The target is a bacterial DUF968 domain-containing protein.

Target sequence: MRKADKSHMNRIAEIGCILCDHLGYGRTPAHLHHIREGQGMSQRASNFLVVPLCPEHHQGNSGVHGLGEKGFYTRYKLSELDLLAMTIEKLYDNIR

Starting binder sequence: EEEEEEELAAEFLELILRLVVRFLEDGDFDREEVVREFAEKVDPAMAELGLKVFERLVRRRRR

Here is the predicted structure of the unmutated complex.
């Protein structure tokens, strides 16, 4: 893994679950989820298409894997691209 | 190769941030110009995603 990829992923993880933040639950430890839109792209491109989700929102029954793409959007009115935009916005705020 | 990959990753993030800052300063943006700037820096698939992300950021800022 390249140093830039590790630095980016560490900064993403430090945000905490981006969905918990959106929902007002405060900072929650997060895992890294590669969004579907990055599948089939180069490894470098896919490494930057990552959003931080806590285990429940990542793998749990209320998360992206448990609900699936349509169920997730129906429940939260957010797509994975929305999550990525929110993540980038937080990175920008945290860097300044 | 490691330096090249690191440079390309930095260019993508830098481009998104630069375009967001320019939008915040100008209060508007030209879609065709944004598409052209992405196409100059990254491959077509990454450019398409970058534009979609940029447009979502713009919508969030306008609310």

All structures and binding effects described here come from computation rather than measurement.

The first candidate makes p.Leu8Phe + p.Val53Ala + p.Leu57Met in the starting binder, which serves as the reference. Binder Leu8, in helix 1, grazes target Arg44; in helix 3, Val53 rests on target Leu84 and Ala85, and Leu57 on Ala85. Predicted binding is far weaker, and the reference stays. No reliable pose emerges. Shrinking Val53 may remove useful nonpolar packing, but the replacements cannot be judged separately.

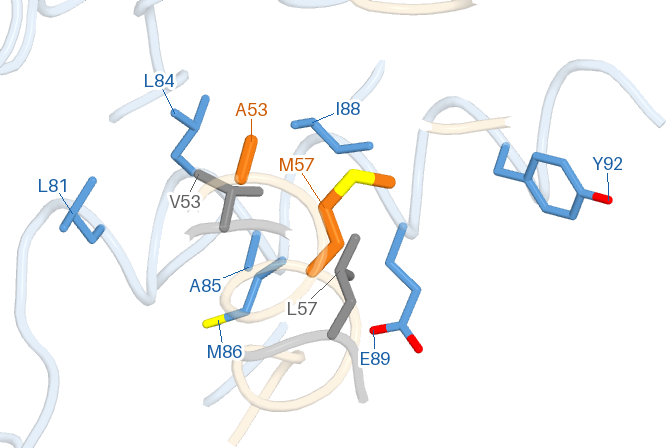
Replacements p.Val53Ala + p.Leu57Met are overlaid on the earlier pose near target Leu84, Ala85 and Ile88, with old side chains gray, new ones orange and target residues blue. Here and below, any dashes link polar atoms that lie close in one sampled model; the text follows the consensus of the predictions, so the two can differ.

In p.Ile16Leu + p.Leu57Gln, the original side chains lie against target Ile88 and Ala85, respectively. This candidate ranks far worse and is dropped. Its placement is uncertain, though a polar amide at binder position 57 plausibly suits the nonpolar contact less well than leucine.

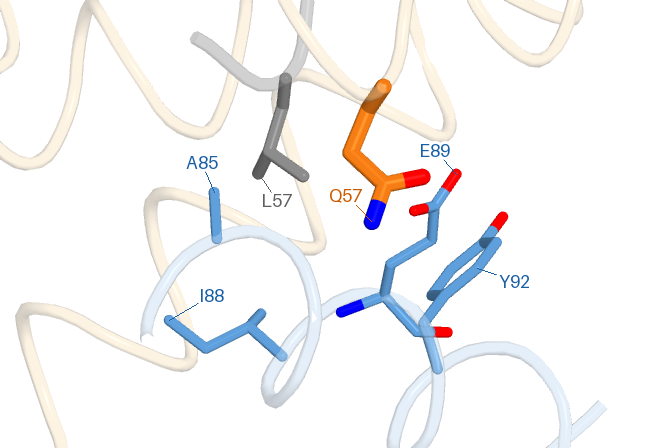
Replacement p.Leu57Gln is shown with target Ala85, Ile88, Glu89 and Tyr92.

The replacement p.Glu6Asn shortens and neutralizes a helix 1 side chain that touches target Ala4. Predicted binding is essentially unchanged, so the reference keeps glutamate. The asparagine meets target Arg2 as well as Ala4, and the charge seems dispensable in this pose.

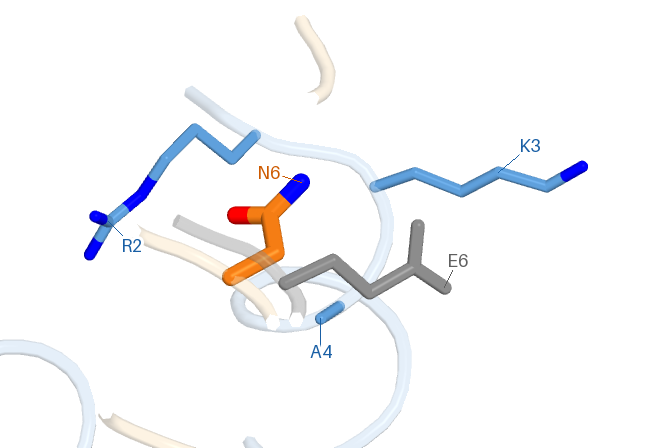
Replacement p.Glu6Asn appears beside target Arg2, Lys3 and Ala4.

Next comes p.Glu2Tyr + p.Glu5Ala + p.Ala10Glu, all in helix 1. Binder Glu2 touches target Arg2, Glu5 forms a salt bridge with that arginine and touches target Arg44, and Ala10 has no lasting partner. The candidate ranks better and becomes the reference. Binder Tyr2 makes no persistent contact, Ala5 still meets target Arg44, and Glu10 reaches target Ala4. Elsewhere, binder Phe12 gains packing on target Phe48, while binder Arg61 loses its salt bridge to target Glu89. Helix 1 may sit better overall, but no single replacement can take the credit.

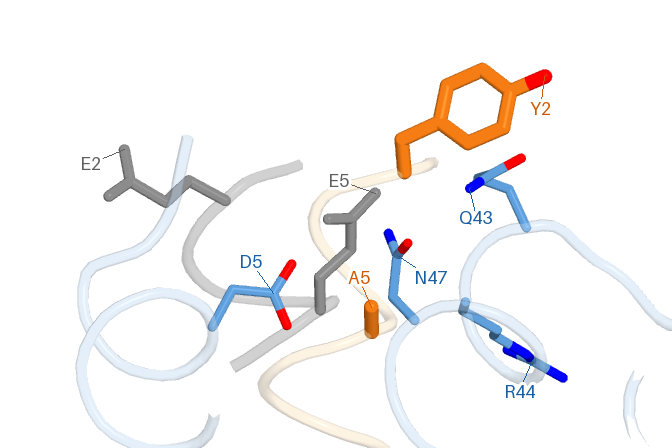
Replacements p.Glu2Tyr + p.Glu5Ala are shown near target Asp5, Arg44 and Asn47, with the old binder overlaid on the new pose.

Candidate p.Ala9Gly + p.Leu13Ile alters an alanine lying on target His8 and Phe48 and a leucine lying on target Ile88. It is predicted to bind more tightly, and both replacements carry forward. The pose shifts: binder Gly9 only brushes target Ser46 and Phe48, Ile13 spans target His8, Phe48 and Ile88, and Glu6 gains hydrogen bonds to target Ser46 and the Asn47 backbone. Removing the alanine methyl group may let helix 1 settle against this target loop.

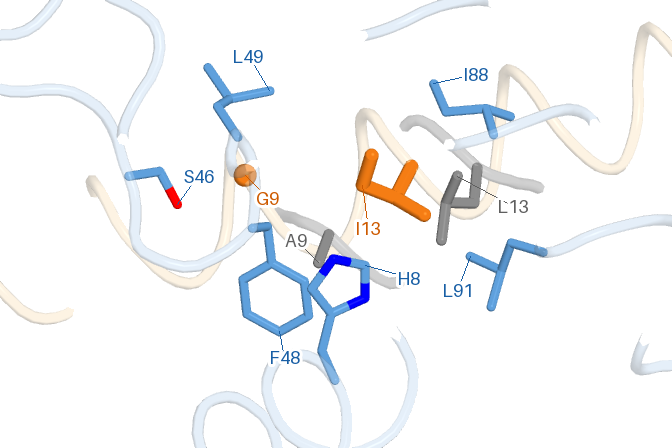
Replacements p.Ala9Gly + p.Leu13Ile are drawn with target His8, Ser46, Phe48 and Ile88.

In p.Leu17Met + p.Leu24Ile + p.Arg61Gln, both original leucines touch target Tyr92, and Leu17 also meets target Ile88. Binder Arg61 pairs with target Glu89 and Asp93 but lies near the target's positive Arg96. The ranking is about level, and the reference stands. Binder Met17 lies on target Leu91 and Tyr92, while Ile24 and Gln61 make only glancing contacts. Lost salt bridges may be offset by relieved repulsion and the methionine's packing.

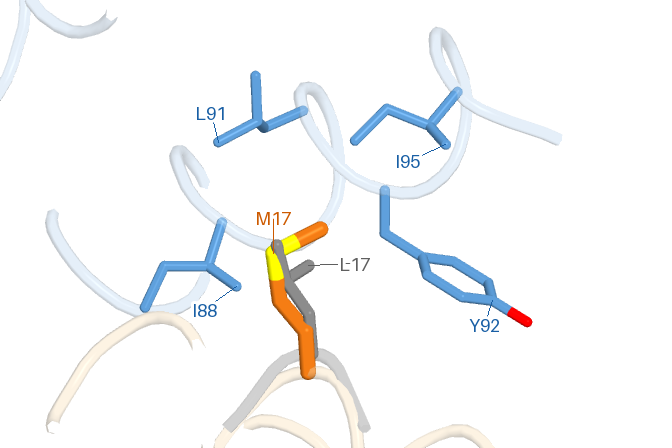
Replacement p.Leu17Met is shown among target Ile88, Leu91, Tyr92 and Ile95.

The pair p.Phe12Tyr + p.Leu57Asp changes a ring resting on target Leu49 and a leucine now contacting target Ala85, Ile88 and Glu89. Predicted binding is much weaker, and neither is kept. There is no dependable pose to inspect, but aspartate would probably bring a negative charge onto nonpolar surface beside target Glu89. The tyrosine hydroxyl may add its own cost.

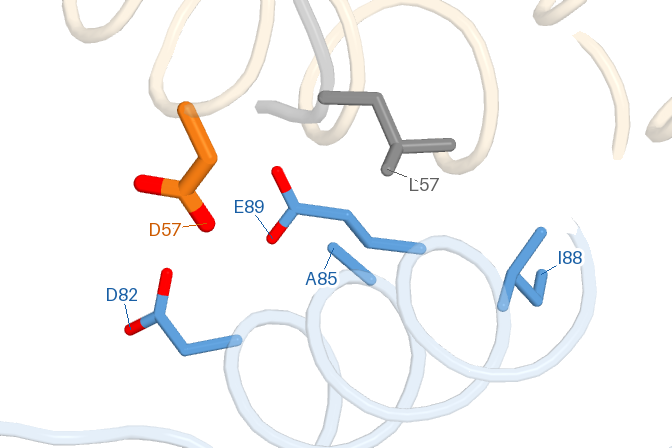
Replacement p.Leu57Asp is overlaid on the earlier pose near target Ala85, Ile88 and Glu89.

With p.Phe12Lys + p.Ile13Lys, lysines replace the phenylalanine on target Leu49 and the isoleucine on target His8, Phe48 and Ile88. The candidate ranks far below the reference and is set aside. It cannot be placed with confidence. A likely cause is the cost of stripping water from charged groups against a largely hydrophobic patch.

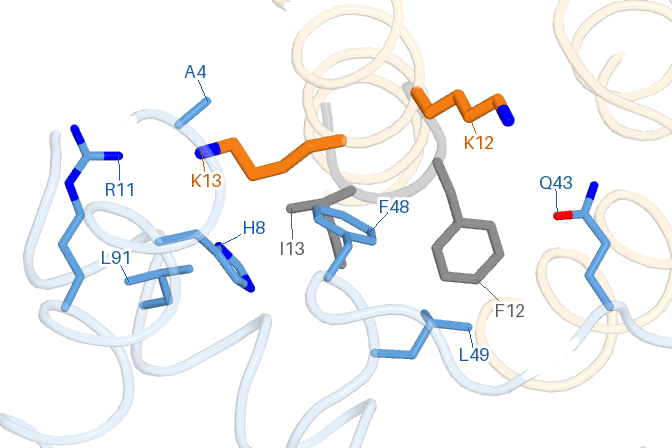
Replacements p.Phe12Lys + p.Ile13Lys appear with target His8, Phe48 and Leu49.

Candidate p.Tyr2Pro + p.Ile13Leu changes that same isoleucine, along with a tyrosine that skims target Asp5 and Asn47. Predicted binding hardly moves, leaving the reference in place. Binder Pro2 has no stable partner, and Leu13 retains only target Ile88. Either aliphatic side chain thus seems acceptable at position 13, which hints that binder Gly9 contributed to the earlier gain.

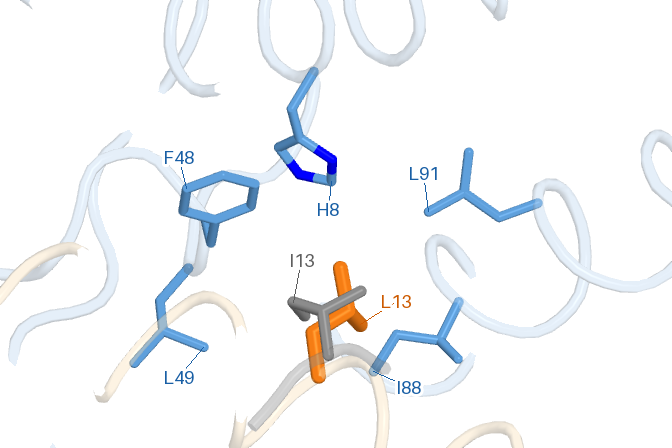
Replacement p.Ile13Leu is drawn near target His8, Phe48 and Ile88.

The replacement p.Arg56Ser acts on a helix 3 arginine that lies along target Leu81 and forms a salt bridge with target Asp82. This candidate is predicted to bind more weakly, so arginine stays. Serine hydrogen-bonds to Asp82 but offers neither the charge nor the long packing surface, and binder Val53 also loses contact with target Leu84. As the change is isolated, the arginine's reach and charge probably matter.

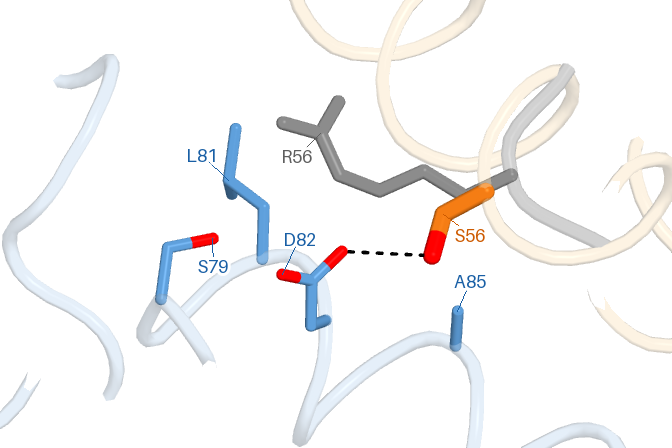
Replacement p.Arg56Ser is shown beside target Leu81 and Asp82.

Another candidate combines p.Glu6Asn + p.Glu10Trp + p.Lys52Phe. Binder Glu6 hydrogen-bonds to target Ser46 and Asn47, Glu10 now pairs with target Arg2 and touches Phe48, and binder Lys52 rests on target Leu81. It ranks much worse and is discarded. No trustworthy pose is available to explain why, although tryptophan cannot preserve the salt bridge and either new ring might crowd the interface.

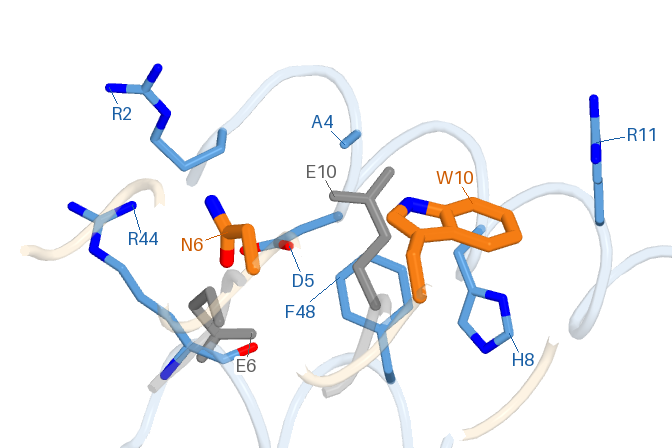
Replacements p.Glu6Asn + p.Glu10Trp appear near target Arg2, Asp5, His8 and Phe48.

In p.Ala5Tyr + p.Glu10Tyr, rings replace an alanine grazing target Ser46 and the glutamate paired with target Arg2. Predicted binding is weaker, and the reference holds. In a shifted pose, binder Tyr5 meets target Arg11, while Tyr10 contacts target Ala4, His8 and Phe48 and hydrogen-bonds to the Ala4 backbone. These gains apparently fail to repay the loss of the salt bridge and of the hydrogen bond from binder Glu6 to target Ser46.

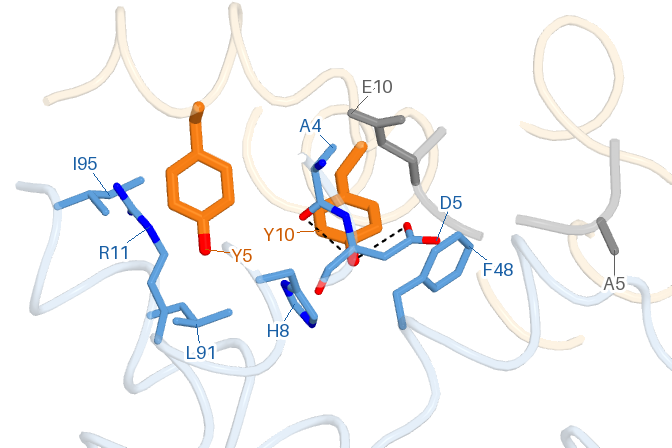
Replacements p.Ala5Tyr + p.Glu10Tyr are drawn with target Ala4, His8, Arg11 and Phe48.

The pair p.Glu6Asn + p.Val21Asp involves opposite ends of helix 1. Binder Glu6 bonds to target Ser46 and Asn47 but sits near the target's negative Asp5; binder Val21 touches target Tyr92. The candidate ranks better and is the new reference. Binder Asn6 keeps the loop hydrogen bonds and adds others to target Asp5 and, through backbone, Arg2. Binder Asp21 both packs against and hydrogen-bonds to target Tyr92. Relief of charge repulsion plausibly helps. Asparagine alone made little difference before the pose shifted, so either its new surroundings matter or Asp21 supplies the gain.

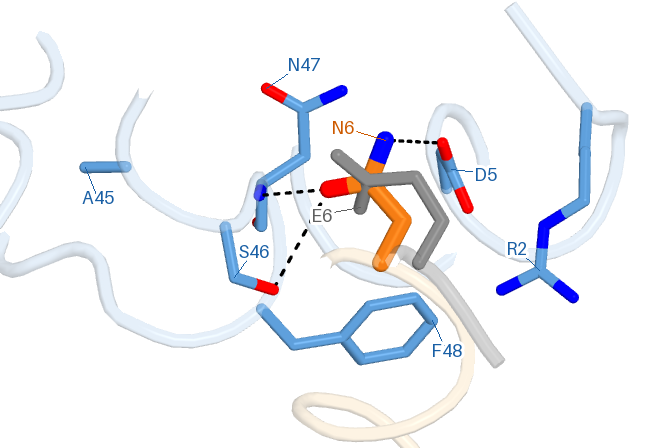
Replacement p.Glu6Asn is shown with target Arg2, Asp5, Ser46 and Asn47.

Candidate p.Arg60Leu exchanges a helix 3 arginine that touches target Met86 and forms a salt bridge with target Glu89. Predicted binding is stronger, and leucine joins the reference. It lies against target Ala85, Met86 and Glu89. Nonpolar packing seems worth more here than the salt bridge, perhaps because binder Arg61 already pairs with Glu89.

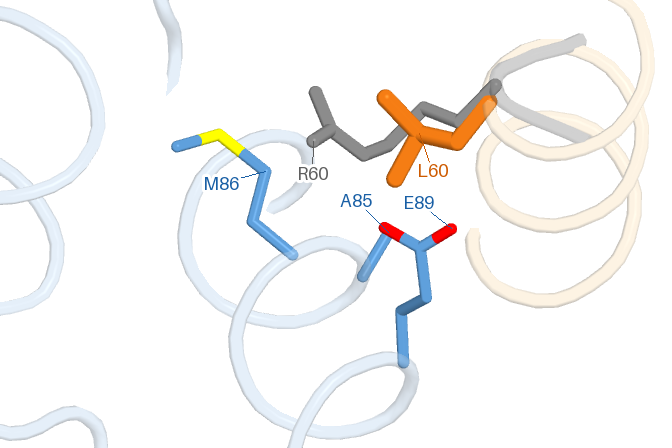
Replacement p.Arg60Leu appears beside target Ala85, Met86 and Glu89.

With p.Phe12Arg + p.Leu57Tyr, the residues replaced are again those covering target Leu49 and target Ala85, Ile88 and Glu89. The candidate is predicted to bind far more weakly and is not retained. Its pose is unresolved. Arginine may bring charge onto a hydrophobic contact, and tyrosine may be too bulky for the leucine's site.

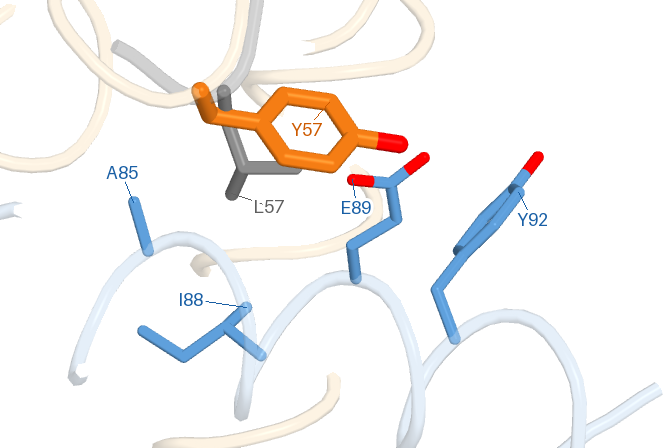
Replacement p.Leu57Tyr is drawn among target Ala85, Ile88, Glu89 and Tyr92.

In p.Asn6His + p.Glu10Asp, the original asparagine hydrogen-bonds to target Arg2, Asp5, Ser46 and Asn47, while the glutamate pairs with target Arg2 and touches Phe48. This candidate ranks worse, so the reference remains. Binder His6 merely touches target Arg2, and Asp10 keeps target Phe48 without the salt bridge. Histidine probably fits the polar network poorly, and aspartate may be too short to reach the arginine, though their effects are not separated.

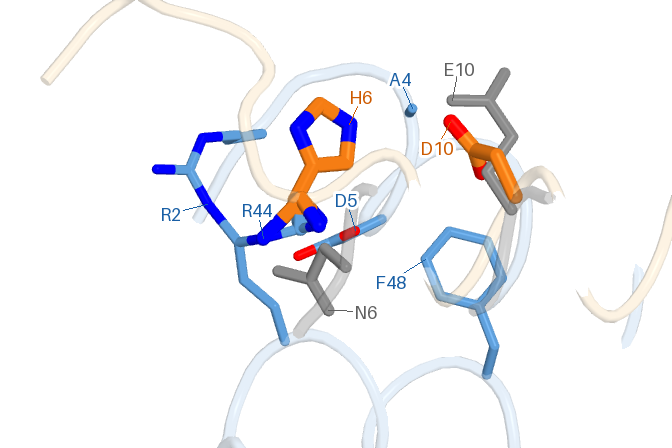
Replacements p.Asn6His + p.Glu10Asp are shown near target Arg2, Asp5 and Phe48, with the old binder overlaid on the new pose.

The best design overall carries p.Glu2Tyr + p.Glu5Ala + p.Glu6Asn + p.Ala9Gly + p.Ala10Glu + p.Leu13Ile + p.Val21Asp + p.Arg60Leu. It ranks far better than the start, and its interface is predicted with confidence.

Final binder sequence: EYEEANELGEEFIELILRLVDRFLEDGDFDREEVVREFAEKVDPAMAELGLKVFERLVRLRRR

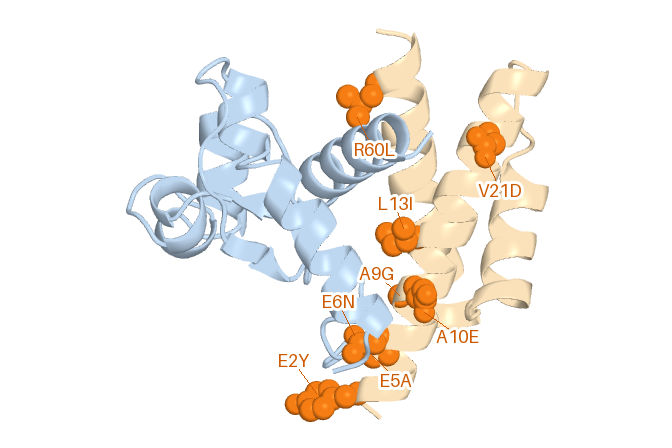
The final complex shows the target in pale blue and the binder in pale orange, with side chains that differ from the start as orange spheres.

Against this target, the predictions favor a hydrophobic center built from binder helices 1 and 3. Binder Phe12 covers target Leu49, and isoleucine or leucine at position 13 meets target Ile88. Binder Val53, Leu57 and Leu60 follow the target helix from Leu84 to Glu89, while binder Leu17, Val20 and Leu24 gather around target Tyr92.

Around that center, they favor matched polar groups: binder Asn6 at target Asp5, Ser46 and Asn47; binder Glu10 at target Arg2; binder Asp21 at target Tyr92 and Arg96; and binder Arg56 at target Asp82. Small residues at binder positions 5 and 9 appear to suit the target loop around Ser46. The preferences for binder Arg56 and Leu60 rest on isolated replacements, whereas the others are inferred from combinations or modelled contacts.

The predictions argue against charge at binder positions 12 and 13, aromatic rings at 5 and 10, and shortening the salt-bridging side chains at 10 and 56. Binder Leu57 is best left alone: it is never changed by itself, but every candidate that replaces it ranks far worse.